Client: One arginine stands out on this target: it sits on a helix, with several loops of my antibody gathered around it. The target is a DUF2218 domain-containing protein from Actinomycetes, possibly just one domain of it.

Target sequence: MTQQSFRQTANVTIDRPARYGKQLASHIGHKVTVDTVDNGWIAHIAGGLGSITPQASTLDLVAEGVDDASLERIKDVLERHLRKFAGELDIKVDWS

Starting antibody Fv: VH: QVQLQESGPGLVAPSQSLSITCTVSGFSLTSYSVNWVRQPPGKGLEWLGMIVVNGSTIYNSALKSRLSISKDNSKSQVFLKMNSLHTDDTARYYCARLSRFGMSYWGQGTTLTVSS VL: DIVLTQSPASLSASVGETVTITCRASGNVDDLLAWYQQKQGKSPQLLVYYADRLADGVPSRFSGSGSGTQYSLKINSLQPEDFGSYYCQHDFVQPYTFGGGTKLEIK

Folding the sequences together gives this model.
Amino acid sequence: MTQQSFRQTANVTIDRPARYGKQLASHIGHKVTVDTVDNGWIAHIAGGLGSITPQASTLDLVAEGVDDASLERIKDVLERHLRKFAGELDIKVDWS
Amino acid sequence: QVQLQESGPGLVAPSQSLSITCTVSGFSLTSYSVNWVRQPPGKGLEWLGMIVVNGSTIYNSALKSRLSISKDNSKSQVFLKMNSLHTDDTARYYCARLSRFGMSYWGQGTTLTVSS
Amino acid sequence: DIVLTQSPASLSASVGETVTITCRASGNVDDLLAWYQQKQGKSPQLLVYYADRLADGVPSRFSGSGSGTQYSLKINSLQPEDFGSYYCQHDFVQPYTFGGGTKLEIK
Repeated sequence: MTQQSFRQTANVTIDRPARYGKQLASHIGHKVTVDTVDNGWIAHIAGGLGSITPQASTLDLVAEGVDDASLERIKDVLERHLRKFAGELDIKVDWS
Repeated sequence: QVQLQESGPGLVAPSQSLSITCTVSGFSLTSYSVNWVRQPPGKGLEWLGMIVVNGSTIYNSALKSRLSISKDNSKSQVFLKMNSLHTDDTARYYCARLSRFGMSYWGQGTTLTVSS
Repeated sequence: DIVLTQSPASLSASVGETVTITCRASGNVDDLLAWYQQKQGKSPQLLVYYADRLADGVPSRFSGSGSGTQYSLKINSLQPEDFGSYYCQHDFVQPYTFGGGTKLEIK
């Protein structure tokens, strides 16, 4: 199921993580299937999964691709829309 | 360097089965998925399906009942099988690797003619 | 499944002209749209990925644009080597699909 070589995480420090997490999931949900889970959302992108999990001071993103191409597409979708909603806020999206 | 090369039977009768092999080099099938695409003469490109790294497969919805994709990682080979051939299956068949930048690597294709 | 509809199906143009080819998606593909060029008898070659990014080695006279469900490929100052067929393709959700193609012919 999970492929460790095609999985990356970004723990984004952001004000109001739950608010931005819901906004991100709702926007993506107009385009793809997004599952609501106990503490976040899972989007189905490029054959893989993009997880959005608000924490106390971070919005945690996980990209799980079925290959390198899938992983990169999931990262792009999650990051591009979060940066758009965050506007001029000084957020850092560092994938590892 | 990254290469893909298709080989197949060339000519097959209707109702028979197709088997095409894609031999890859310069990358591992344990790291990259492979896509199959065909092109009938004078027509456009049609995505047939893919086999992902873990061996799972996805197929073109219209052709799913007749397609099977498999691979042998140790031989660096991907196999396309199509059953119950029609003359409409006459096409050039390609394998291609999807990368972060799109399908950047294509084989040169192999032509299949389905004729009585 | 997302259907990609290209327009026009064919066009004729002269060297030096500027042409635009369009691709309409039946659902939002979130900029995960690529353009390919195919010359007669050859394998397709990637021109544009992520809607507006040029692949390595592609001349700057090519440009992609669009978002959501509407995308375009523009070729400025056509050269003799630009004649051939052009295809859009998305990889936002499975199954992936190609557009029907646009044949660009010399006038």

Consultant: That is R73, numbering sequentially along each chain. It forms a salt bridge with light D91. On one side, the heavy chain meets acidic target residues D67 and E72; on the other, the light chain meets basic K31 and R80 and a hydrophobic patch around V32. All structures and outcomes here are computed, and no experiment has confirmed them.

Client: Take the best design so far as the parent at each step. What does light D31K do?

Consultant: It is predicted to bind better and becomes the parent. In CDR-L1, the aspartate formed a salt bridge with target R80, whereas lysine only lies against it. Heavy R100 also loses its bridge to target E72, so the contacts do not explain the gain.

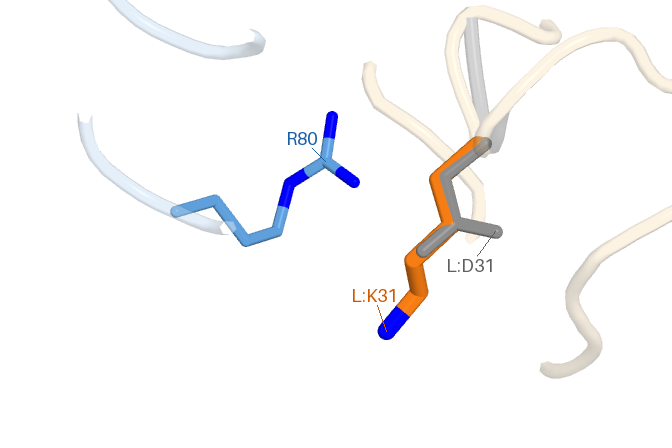
Light D31K beside target R80, with the old side chain gray, the new one orange and target residues blue. The close-ups each come from a single predicted structure, whose polar contacts are dashed; a bond that most other predictions lack is treated as absent in the text.

Client: What about heavy F101R + light D30G?

Consultant: That pair is predicted to bind far worse, with no reliable pose. Heavy F101, in CDR-H3, only grazes target R73. Light D30, in CDR-L1, makes salt bridges to target K31 and R80 and a hydrogen bond to H81. Losing that acid could be costly, as could putting arginine near R73, but the effects cannot be separated.

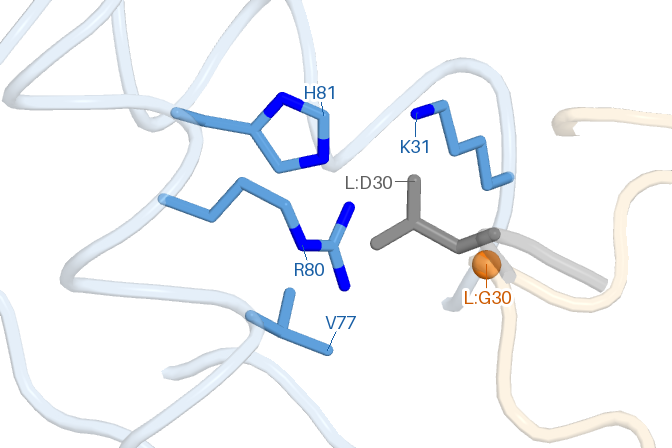
Light D30G, laid onto the parent's pose, with target K31, V77, R80 and H81.

Client: And heavy S31Y?

Consultant: This one is predicted to bind better, and it carries forward. The CDR-H1 serine hardly reaches target Q4 and F6, while tyrosine rests against both, probably filling spare room. Heavy F101 also gains a backbone hydrogen bond to target R73.

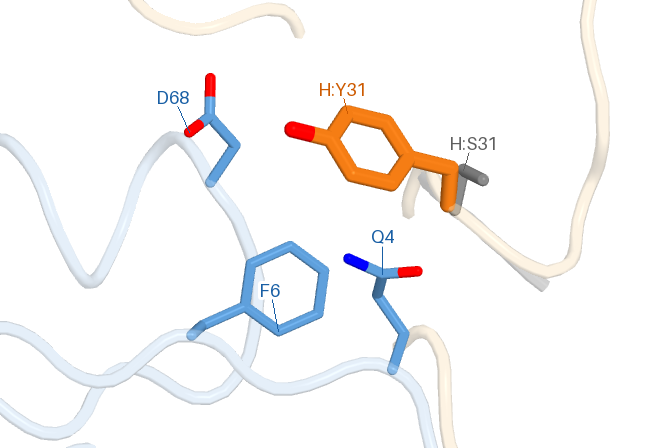
Heavy S31Y with target Q4, F6 and D68.

Client: Suppose we reverse the earlier change, with light K31D?

Consultant: The reversal is predicted to bind worse, so lysine stays. The salt bridge to target R80 returns, but heavy F101 loses its backbone bond to R73. Both comparisons favor lysine over aspartate: an attractive charge pair need not improve the whole interface.

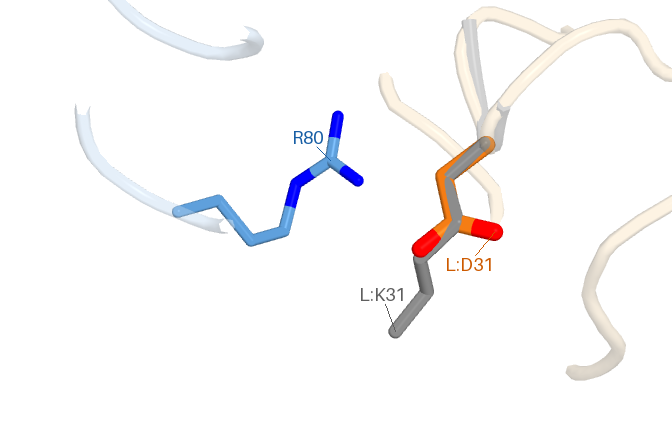
Light K31D beside target R80.

Client: How does light L32W fare?

Consultant: It is predicted to bind worse than the parent. This CDR-L1 leucine nestles against target R73 and V77. Tryptophan trades V77 for D76, making a hydrogen bond there, and light Y50 and D91 gain hydrogen bonds too. However, both stop packing against R73, and heavy F101 loses its bond to it. The bulky ring seems to disturb the fit around that arginine.

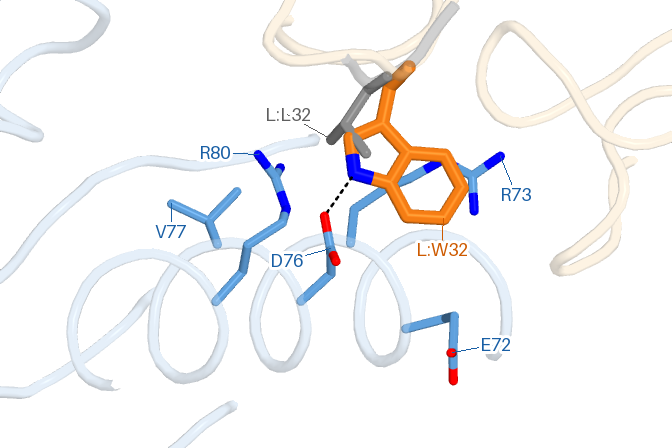
Light L32W with target E72, R73, D76, V77 and R80.

Client: What happens with heavy R100Q?

Consultant: Predicted binding is far worse, and the complex cannot be placed with confidence. In the parent, this CDR-H3 arginine forms salt bridges with target D68 and E72, plus a backbone hydrogen bond to R73. Glutamine is polar but neutral and shorter, so this acidic patch probably needs the charge, the reach or both.

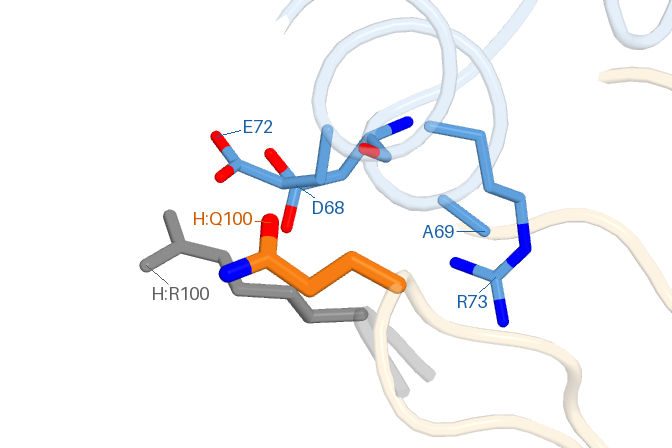
Heavy R100Q, overlaid on the parent's pose, with target D68, A69, E72 and R73.

Client: Light N28S?

Consultant: Predicted binding is about the same, and the parent is kept. Both asparagine and serine touch target K31 from CDR-L1, suggesting that either small polar side chain will do.

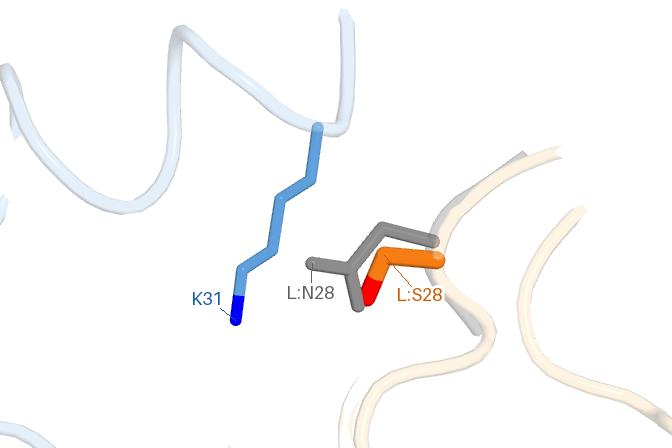
Light N28S beside target K31.

Client: What does heavy F101G give?

Consultant: A design predicted to bind far worse, without a dependable pose. The parent's contact here is a backbone hydrogen bond to target R73, which glycine could in principle keep. Perhaps the ring supports the shape of CDR-H3, while glycine leaves it too flexible; the contacts alone do not settle that.

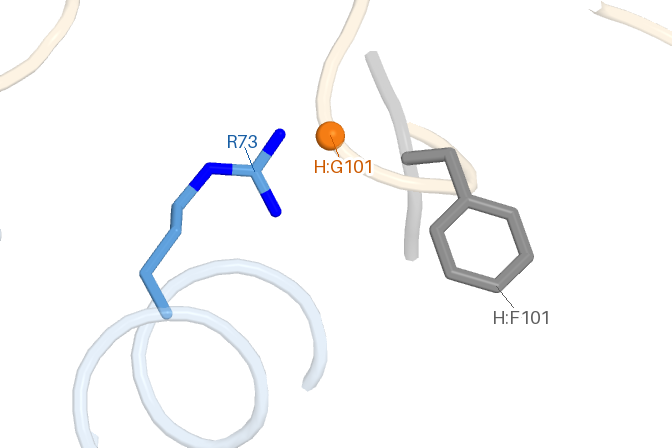
Heavy F101G, placed on the parent's pose, beside target R73.

Client: And light D91T?

Consultant: It is predicted to bind far worse, and no convincing pose emerges. From CDR-L3, the aspartate lies against target R73 and pairs with its charge. Threonine cannot form that salt bridge, which likely leaves the central arginine without its partner.

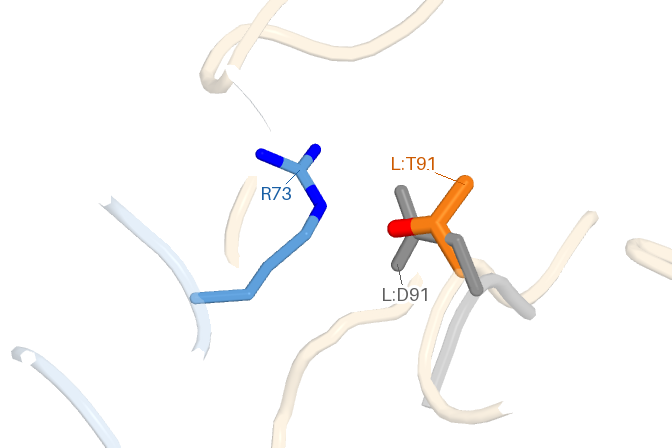
Light D91T, superimposed on the parent's pose, beside target R73.

Client: How about light F92D?

Consultant: The variant is predicted to bind far worse, its placement uncertain. This CDR-L3 phenylalanine sits among target K31, V32, I45 and V77, with a backbone-to-backbone hydrogen bond to A46. Aspartate presumably puts a charge where a mostly nonpolar surface needs covering.

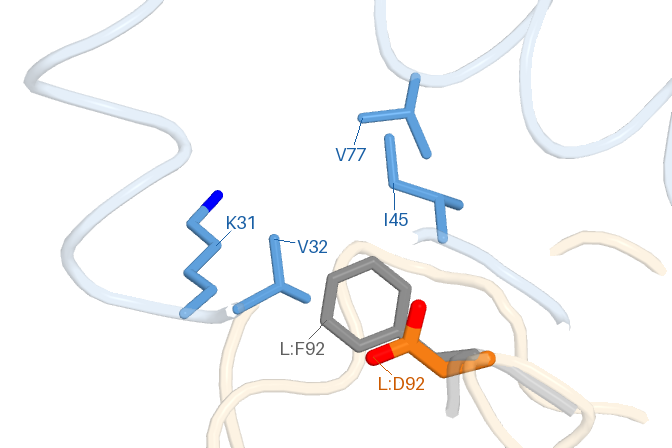
Light F92D, laid onto the parent's pose, with target K31, V32, I45 and V77.

Client: What comes of heavy N54V + light D30P?

Consultant: Together they are predicted to bind far worse, with no trustworthy pose. Heavy N54, in CDR-H2, just brushes target Q3. Proline removes the acid that engages target K31, R80 and H81, and also constrains the backbone. That looks the likelier cause, though this step does not isolate it.

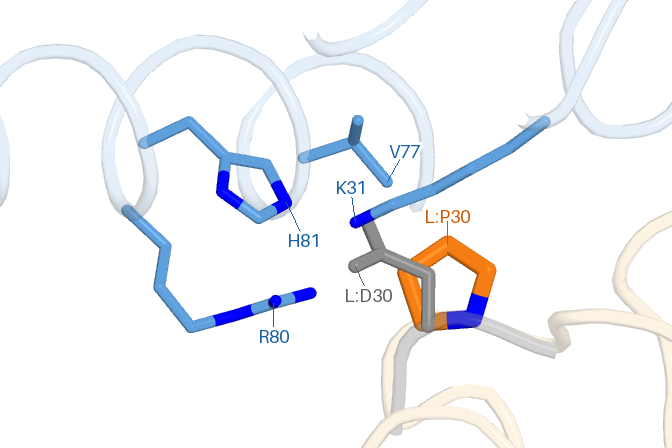
Light D30P, overlaid on the parent's pose, with target K31, V77, R80 and H81.

Client: And heavy S99G + light D30R?

Consultant: Again the prediction is far worse binding and an unresolved pose. Heavy S99 has only marginal contact with target A69, although glycine could loosen CDR-H3. Light R30 would bring positive charge up to target K31 and R80, where aspartate made salt bridges. Repulsion is plausible, but either change may contribute.

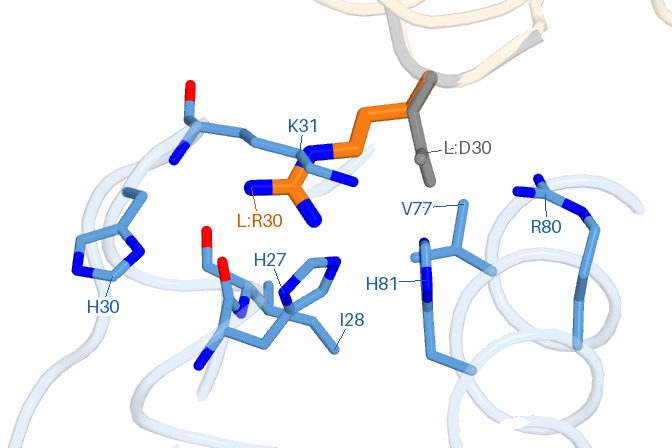
Light D30R, placed on the parent's pose, with target H27, I28, H30, K31, V77, R80 and H81.

Client: What about light Y50F + light F92L?

Consultant: This combination is predicted to bind better, and both changes enter the parent. In CDR-L2, light F50 keeps the tyrosine's contacts with target R73 and D76 and adds E72. Light L92 keeps target V32 and the backbone bond to A46, but gives up K31, I45 and V77. Light V93 now meets V32, while light Q94 leaves target G47. The loops may settle more comfortably, though neither change can be credited alone.

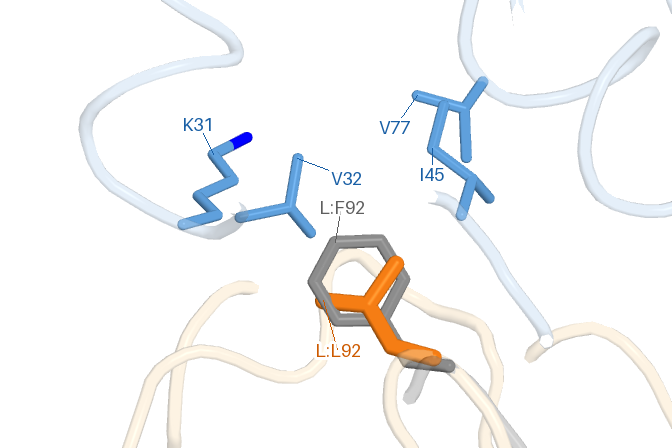
Light F92L with target K31, V32, I45 and V77.

Client: What does light D30E do?

Consultant: It is predicted to bind far worse, so aspartate remains. Glutamate keeps the salt bridge to target K31, the hydrogen bond to H81 and the backbone bond to R80, but loses the R80 salt bridge. With the charge unchanged, the extra methylene probably misplaces the acid. The need for a precisely positioned carboxylate would also fit the glycine, proline and arginine variants.

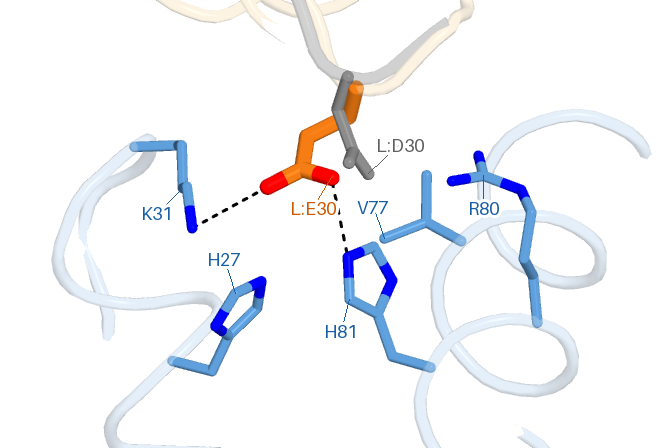
Light D30E with target H27, K31, V77, R80 and H81.

Client: And heavy M50K + light K31M?

Consultant: These are predicted to bind worse and are dropped. In CDR-H2, methionine scarcely contacts target D67, whereas lysine forms a salt bridge with it. Meanwhile heavy R100 loses its bridge to neighboring target D68. Light M31 rests on target R80 as lysine did. The new charge pair may come at the expense of the old, but the cost cannot be assigned to one change.

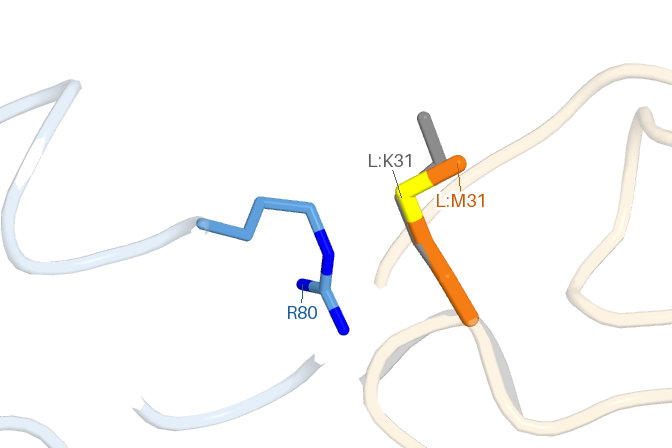
Light K31M beside target R80.

Client: Which design comes out best overall?

Consultant: The one carrying heavy S31Y + light D31K + light Y50F + light F92L. It is predicted to bind far better than the start, with a confidently modelled interface.

Its sequence: VH: QVQLQESGPGLVAPSQSLSITCTVSGFSLTYYSVNWVRQPPGKGLEWLGMIVVNGSTIYNSALKSRLSISKDNSKSQVFLKMNSLHTDDTARYYCARLSRFGMSYWGQGTTLTVSS VL: DIVLTQSPASLSASVGETVTITCRASGNVDKLLAWYQQKQGKSPQLLVYFADRLADGVPSRFSGSGSGTQYSLKINSLQPEDFGSYYCQHDLVQPYTFGGGTKLEIK

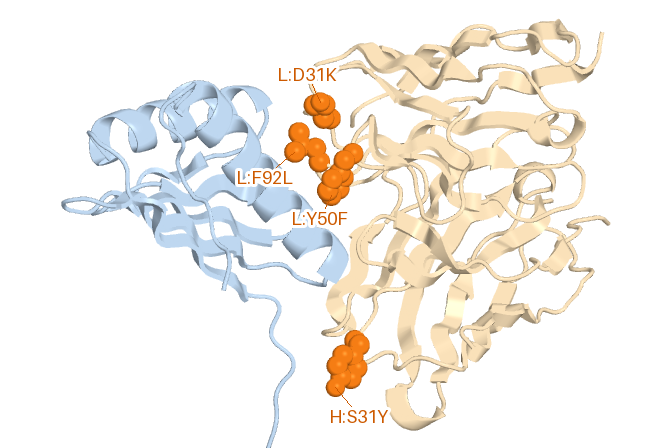
The final complex, with the target pale blue, the binder pale orange and side chains that differ from the start as orange spheres.

Client: So what does this target want from a binder?

Consultant: The predictions favor well-placed charges: aspartate at light 91 for target R73, aspartate specifically at light 30 for target K31, R80 and H81, and arginine at heavy 100 for target D68 and E72.

Around these, they favor phenylalanine at heavy 101, leucine at light 32 and tyrosine at heavy 31, near target Q4. Light 92 suits a hydrophobic side chain against target V32, with leucine favored when paired with phenylalanine at light 50. Light 31 does better with lysine than aspartate, for unclear reasons, and light 28 accepts asparagine or serine.

They argue against neutralizing light 91 or heavy 100, lengthening light 30, crowding light 32, putting an acid at light 92 or stripping heavy 101 to glycine. An added salt bridge or hydrogen bond is no assurance of better predicted binding, especially when existing contacts are lost along the way.